# Side-chain requirements of a minibinder against DDX3X

The site on the ATP-binding domain of the human RNA helicase DDX3X posed a problem of mixed chemistry. Its helices displayed aliphatic and aromatic groups among serines and charged side chains, so a binder had to cover nonpolar surface without stranding polar groups away from water.

The target sequence was: IPIIKEKRDLMACAQTGSGKTAAFLLPILSQIYSDGPGEALRAMKENGRYGRRKQYPISLVLAPTRELAVQIYEEARKFSYRSRVRPCVVYGGADIGQQIRDLERGCHLLVATPGRLVDMMERGKIGLDFCKYLVLDEADRMLDMGFEPQIRRIVEQDTMPPKGVRHTMMFSATFPKEIQMLARDFLDEYIFL

The starting design, a three-helix minibinder of 63 residues, was: ESFTEEERKEILEIAERILKYLNKNFGIKETPEQKEFAIDIGRYIVSENEEKKKDIVDLLKKH

Here is the predicted structure of the unmutated complex.
């Protein structure tokens, strides 16, 4: 609560490795663990337009590829095993129906590739209204793959809480002008590591 | 699962580093719930392979 208001956003130069994944998963899962997964479910029940198995994850991690998204998801599952925090993963190139069924069982932390996430949002399966934590992992690679329109749709052009309200972390190996502009647009009063 | 005395000591050391990491970098206070979370993570990390354990511990020391 006060802790969330005092946090700064993060821009980090990150190399590959399981340490990077832990760097953002630990604070996010810690906060979901402390707040309890029932707040998102309670919000869904109390708003009639949200009561159609639409999921409202508290945290979102965007990754450029299926392989990275699955890797992050598996780590989140392991870290959340003893908690009732429910991670989910969605990505392209696989059956969307299975991913929808997985989501319908509950989702507090969502790992996604941008294209499939936009598809799920357009289908009314995911709402970002209560997303308190946003991670962009391998942001330079996501831009290289042409995902900037989808990322801006997800972050700026829908119901996600704005910077300064949400807590955002960006990880990128390189910092070209396009990444610097994205950081300026998505992060509020951020620390550069 | 049963942990050796050495492993239990390592779990607590990792949990302490996690709590310091969370407080220093994110302002997350050490509550009983956060201690419980950190200990659970420590148990998971101690049971991993040495390379992955080292990567995570090195991150916690660095930050």
């Amino acid at each position: 609560i006060p802790i969330i208001k005092e946090k700064r956003d993060l821009m980090a130069c990150a190399q590959t490795g399981s340490g990077k994944t832990a760097a953002f998963l630990l604070p996010i899962l810690s906060q979901i663990y402390s707040d309890g997964p029932g707040e998102a479910l309670r919000a869904m029940k109390e708003n009639g337009r949200y009561g159609r198995r639409k999921q409202y994850p508290i945290s979102l991690v965007l990754a450029p590829t299926r392989e990275l998204a699955v890797q992050i998801y598996e780590e989140a599952r392991k870290f959340s095993y003893r908690s009732r925090v429910r991670p989910c993963v969605v990505y392209g190139g696989a059956d969307i129906g299975q991913q929808i069924r997985d989501l319908e069982r509950g989702c507090h932390l969502l790992v996604a590739t941008p294209g499939r996430l936009v598809d799920m949002m357009e289908r009314g399966k995911i709402g970002l209204d209560f997303c308190k934590y946003l991670v962009l992992d391998e942001a330079d690679r996501m831009l290289d793959m042409g995902f900037e329109p989808q990322i801006r749709r997800i972050v700026e052009q829908d119901t996600m809480p704005p910077k300064g309200v949400r807590h955002t972390m960006m990880f990128s190996a390189t910092f070209p002008k396009e990444i610097q502009m994205l950081a300026r647009d998505f992060l509020d009063e951020y620390i550069f590591l | 699962e049963s942990f050796t005395e050495e492993e239990r000591k390592e779990i607590l050391e990792i949990a302490e580093r996690i709590l310091k990491y969370l407080n220093k970098n994110f302002g997350i206070k050490e509550t009983p719930e956060q201690k419980e979370f950190a200990i659970d993570i420590g148990r998971y990390i101690v049971s991993e392979n040495e390379e992955k354990k080292k990567d995570i511990v090195d991150l916690l020391k660095k930050h």

All structures were computer models, and every effect on binding was predicted from them, not measured. Each mutant carried substitutions in the working design, the best binder up to that point.

## 1. Positions 48 and 59

Under E48→D and L59→M, predicted affinity rose sharply. Methionine lay against target G19, A22 and A23, as leucine had, and its flexibility may have suited these small residues. In the binder's loop, E48 had grazed target K78, whereas D48 approached the like-charged target E75. These contacts did not explain so large a gain or single out either substitution. Both were carried forward.

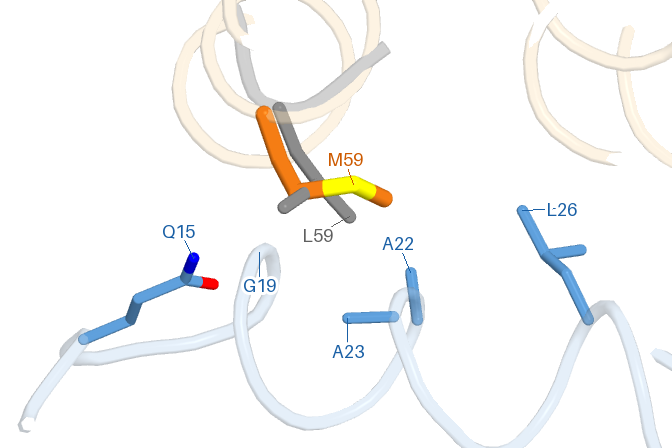
L59→M beside target G19, A22 and A23, with the old side chain gray, the new one orange and target residues blue. In every panel, a dashed line is a polar contact in that particular model; the text goes by what most predictions agree on, which may be fewer bonds.

## 2. Positions 55 and 59

When D55→E and M59→F were introduced into helix 3, predicted binding declined. E55 formed hydrogen bonds to target S18, which aspartate had simply rested against, but F59 lost methionine's contact with target A22. The rigid ring may have fitted this patch poorly. Neither substitution was kept.

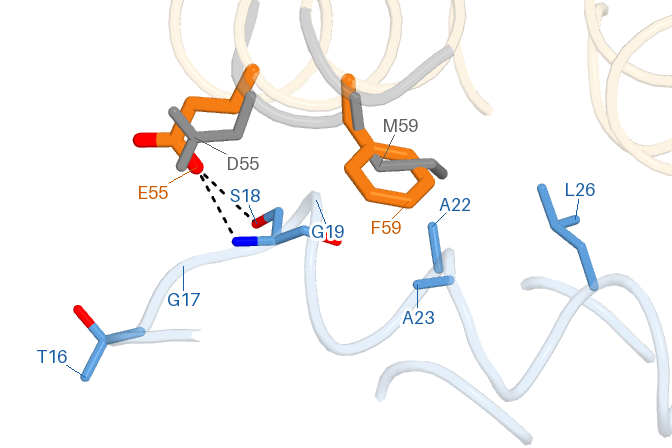
D55→E and M59→F near target S18, G19, A22 and A23.

## 3. Positions 37, 44, 55 and 59

Relative to the working design, F37→V, Y44→D, D55→S and M59→Q greatly weakened the modelled association. The mutant could not be placed reliably. Binder F37 had spanned target L26, L29, S30 and Y33, and Y44 had leaned on target K78, so losing both rings plausibly removed much buried surface.

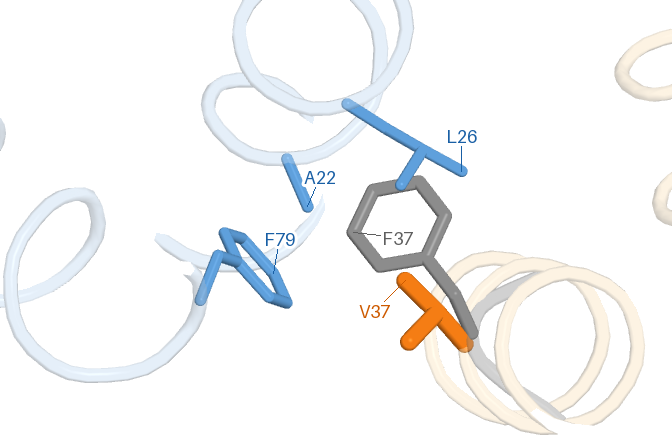
F37→V with target A22, L26 and F79, the earlier binder superimposed on the new pose.

## 4. Positions 28, 34, 36 and 44

The predicted effect of I28→Y, Q34→Y, E36→F and Y44→W was strongly negative. Every new ring found a partner, with F36 meeting target Y33 and W44 reaching target F79. However, Y34 traded glutamine's hydrogen bonds to target S30 and S34 for bonding to target Q31, and binder F37 left target L26. The added bulk may have disturbed the existing fit.

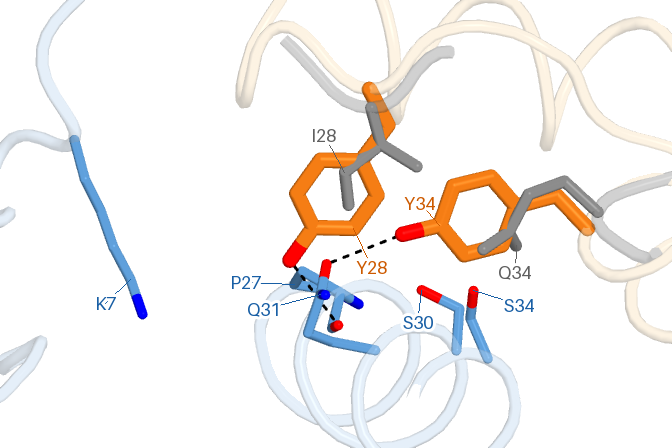
Q34→Y and I28→Y near target P27, S30, Q31 and S34.

## 5. Positions 33 and 40

Under E33→I and D40→N, computed affinity held roughly steady. On helix 2, I33 settled against target Y33 and S34, which glutamate had only brushed, while position 40 exchanged contact with target R82 for a hydrogen bond to target Y33. Gains and losses may have cancelled, and the working design was unchanged.

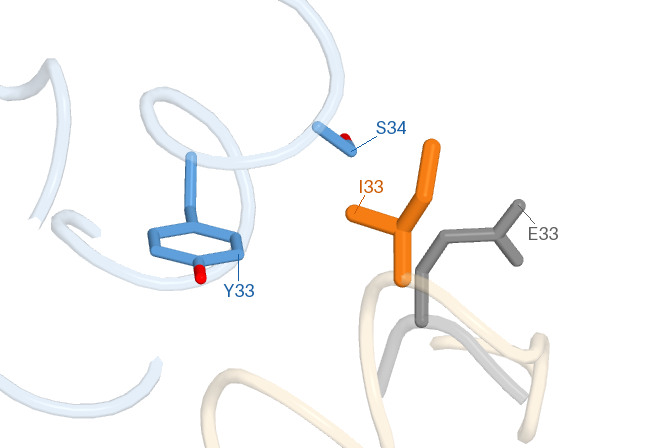
E33→I beside target Y33 and S34.

## 6. Positions 36, 41, 55 and 59

When E36→K, I41→A, D55→Y and M59→F were introduced, predicted binding fell steeply. K36 hydrogen-bonded to target Y33, but A41 no longer reached target L26. Position 55 shifted from target S18 to G19, and F59 retained only target A23. Too little bulk on helix 2 and too much on helix 3 could both have contributed.

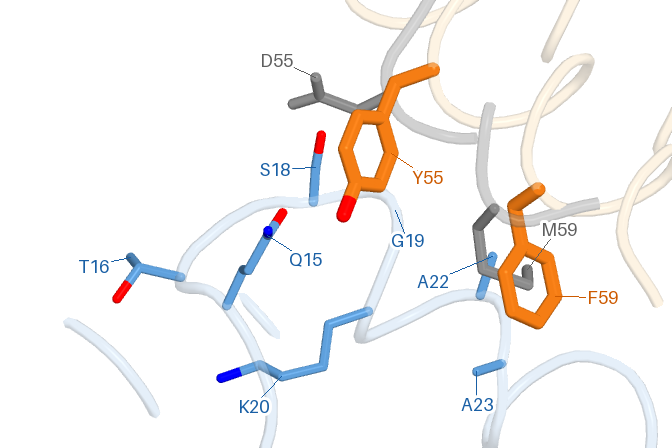
M59→F and D55→Y near target S18, G19, A22 and A23.

## 7. Positions 28 and 56

Relative to the working design, I28→E and I56→Y weakened the predicted association. Both added hydrogen bonds, E28 to target S30 and Q31, and Y56 to target E75. Yet position 28 gave up target P27, and binder Q34 lost its bond to the target S30 backbone. The new polar contacts perhaps failed to repay the cost of shedding water.

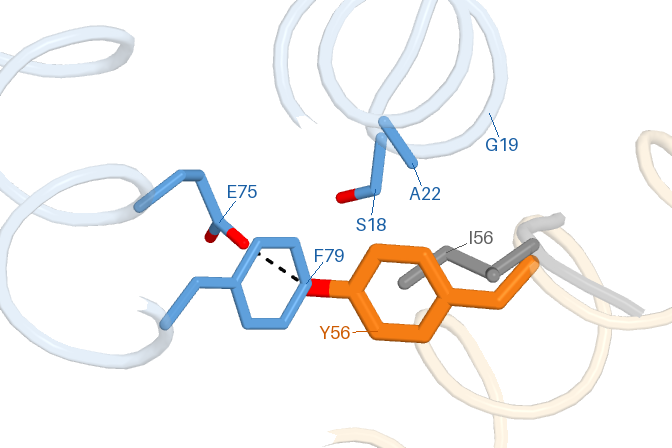
I56→Y among target S18, A22, E75 and F79.

## 8. Positions 20, 21, 34 and 40

The computed effect of K20→E, Y21→I, Q34→T and D40→N was severely negative, and no dependable binding geometry emerged. K20 had lacked a stable partner, but Y21 had hydrogen-bonded to target A23, and Q34 to target S30 and S34. Isoleucine lacked the hydroxyl, and threonine may have been too short to replace glutamine.

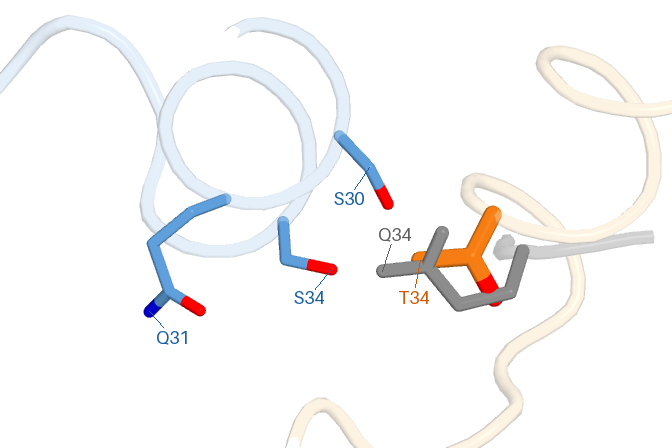
Q34→T beside target S30, Q31 and S34.

## 9. Positions 4, 40, 44 and 55

Under T4→S, D40→N, Y44→M and D55→E, predicted affinity rose slightly. M44 preserved tyrosine's contact with target K78 and added target Y81, while the longer E55 hydrogen-bonded to the target S18 backbone. N40 left target R82, and position 4 still made no lasting contact. All four were carried forward. The presence of E55 here suggested that F59 had been the liability in mutant 2.

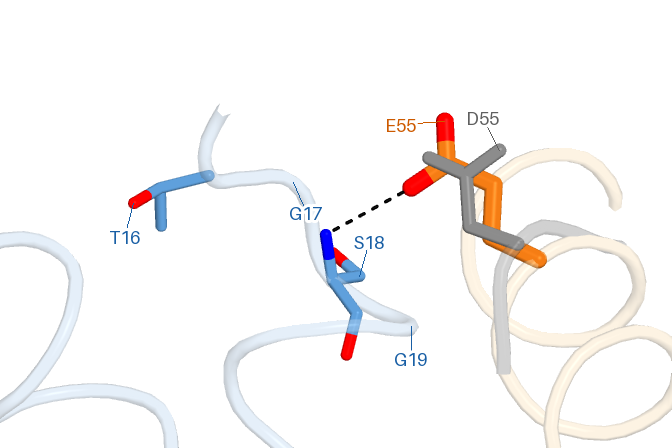
D55→E beside target T16, G17, S18 and G19.

## 10. Positions 21 and 33

When Y21→F and E33→I were introduced, modelled binding improved slightly. F21 stayed against target A23 without tyrosine's hydrogen bond, implying that the hydroxyl was dispensable. I33 again covered target Y33 and S34, and binder N40 gained a hydrogen bond to that tyrosine. Both substitutions were retained, although their contributions could not be separated.

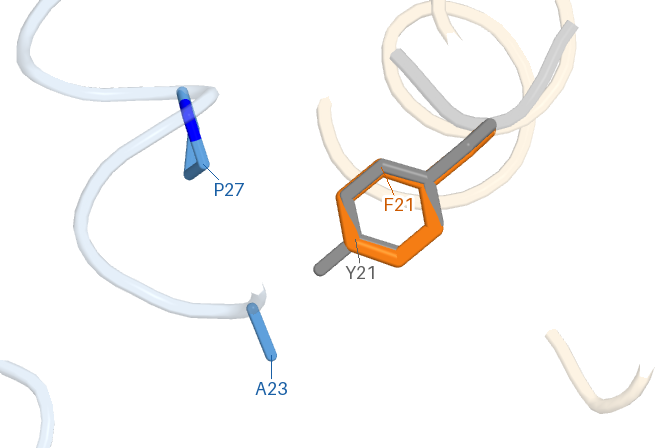
Y21→F beside target A23 and P27.

## 11. Positions 36, 37, 41 and 45

Relative to the working design, E36→Y, F37→H, I41→F and I45→F greatly weakened the computed association and left the binder's placement uncertain. F37 and I41 had both covered target L26, with I41 also meeting target F79. A polar histidine among enlarged neighbours may have spoiled this hydrophobic face of helix 2.

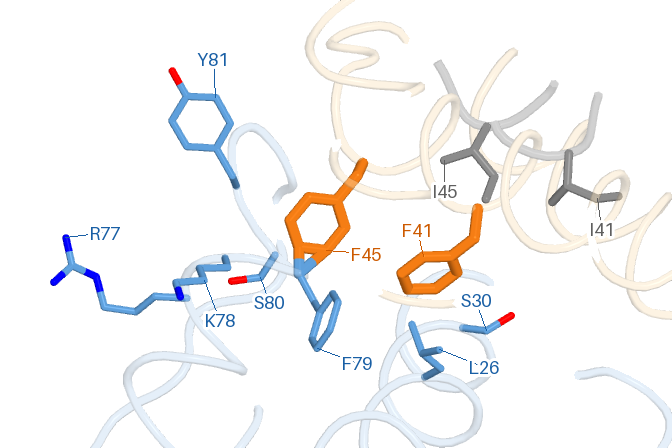
I45→F and I41→F with target L26, K78 and F79, the earlier binder superimposed on the new pose.

## 12. Positions 26, 33, 37 and 59

The predicted effect of F26→L, I33→E, F37→L and M59→F was strongly negative, with a model too uncertain to supply new contacts. Binder F26 had lain against target P27 and M169. Leucine, though hydrophobic, may have covered too little surface there or at position 37, but the other substitutions were also plausible causes.

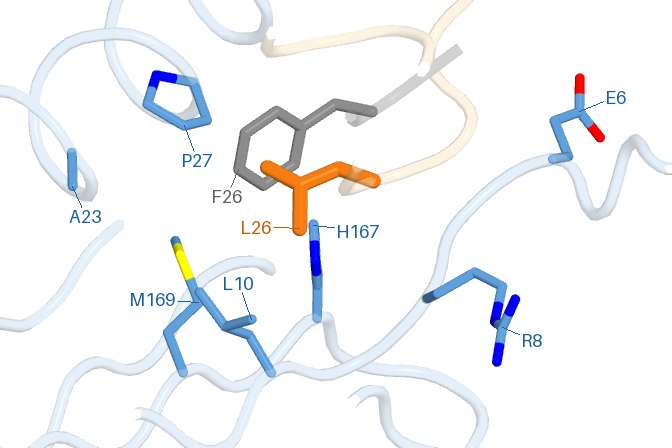
F26→L near target E6, P27 and M169.

## 13. Positions 28, 37, 44 and 48

Under I28→K, F37→L, M44→Y and D48→K, expected affinity dropped sharply, and no trustworthy arrangement was found. Besides removing the F37 ring, the mutant put a charge where I28 had met target P27 and reversed that of D48, by then salt-bridged to target K78. Any of these could have hurt.

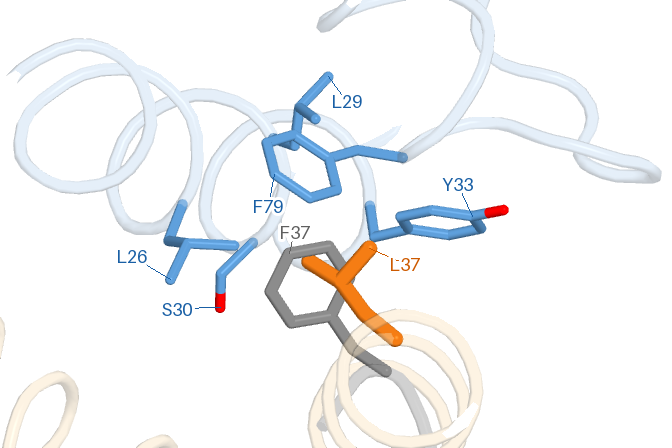
F37→L among target L26, L29, S30 and Y33.

## 14. Positions 33 and 34

When I33→H and Q34→S were introduced, predicted binding declined. H33 made no persistent contact, and the short serine only skimmed target S30, forfeiting glutamine's hydrogen bonds. Binder E36 and N40 also lost their bonds to target Y33. New backbone bonds from helix 1 to target I3 and I4 apparently did not compensate.

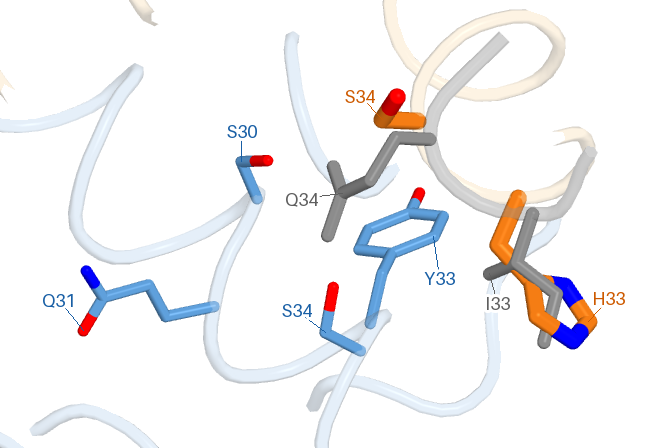
Q34→S and I33→H near target S30, Y33 and S34.

## 15. Positions 26 and 60

Relative to the working design, F26→L and L60→D greatly weakened the predicted association, leaving no credible bound structure. Removing the ring from target P27 and M169 offered one explanation. Alternatively, although L60 had scarcely reached target L26, aspartate there might have destabilised the binder's third helix.

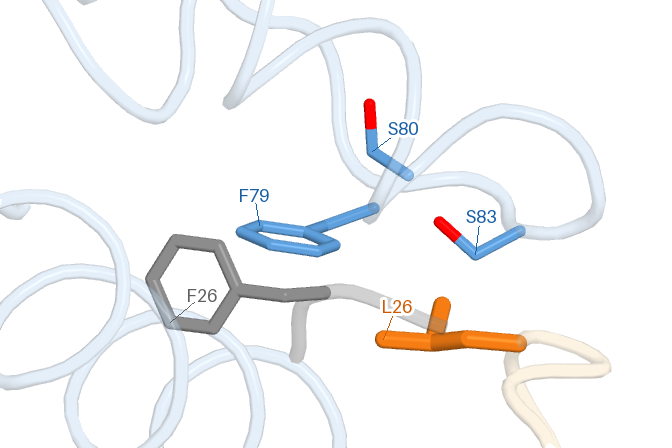
F26→L with target F79, S80 and S83, the earlier binder superimposed on the new pose.

## 16. Positions 41 and 55

The modelled effect of I41→R and E55→Y was strongly negative. R41 kept isoleucine's contacts with target L26 and F79 and hydrogen-bonded to the backbone of target F79 and Y81, but its charge was probably costly in such nonpolar surroundings. Y55 remained against target S18 without glutamate's hydrogen bond. Neither substitution was kept.

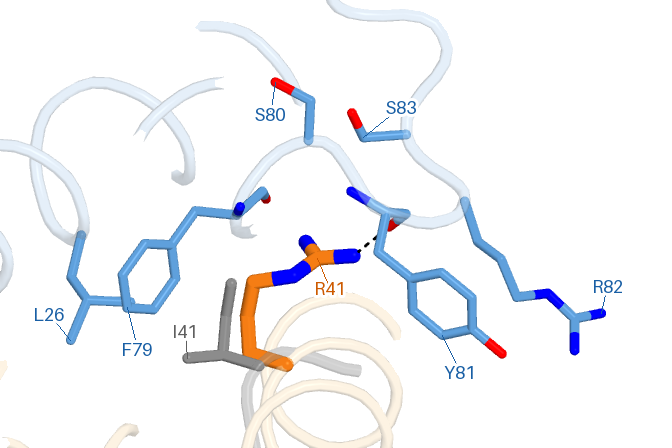
I41→R among target L26, F79 and Y81.

## The final design and the preferences of the site

The best design overall was mutant 10: ESFSEEERKEILEIAERILKFLNKNFGIKETPIQKEFAINIGRMIVSDNEEKKKEIVDMLKKH

It carried T4→S, Y21→F, E33→I, D40→N, Y44→M, E48→D, D55→E and L59→M. Its interface was modelled with confidence, and its predicted binding was far better than that of the starting design.

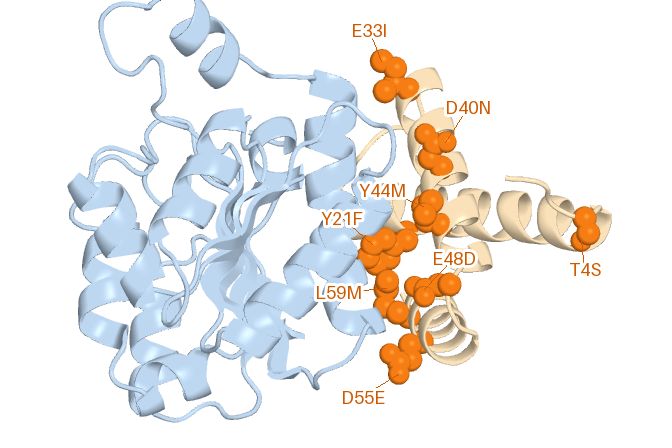
The final complex, with the target pale blue, the binder pale orange and side chains differing from the start as orange spheres.

Because substitutions always came in groups, preferences at single positions remained inferences. The predictions favoured a hydrophobic centre, with binder F37 and I41 over target L26 and its neighbours, and binder L22, F26 and I28 around target P27. The small target residues G19, A22 and A23 suited a flexible methionine at binder position 59, with binder F21 alongside.

Around this centre, the predictions favoured polar side chains of sufficient reach: binder Q34 for target S30 and S34, binder E36 and N40 for target Y33, and binder E55 for target S18. At the edges, binder I33 and M44 supplied nonpolar contact, while binder D48 and K52 paired with target K78 and E75.

The predictions disfavoured mutants that replaced the binder's phenylalanines at 26 or 37, shortened Q34, put charge at 28 or 41, or placed rings at 55 or 59. Extra hydrogen bonds did not rescue such designs in the models.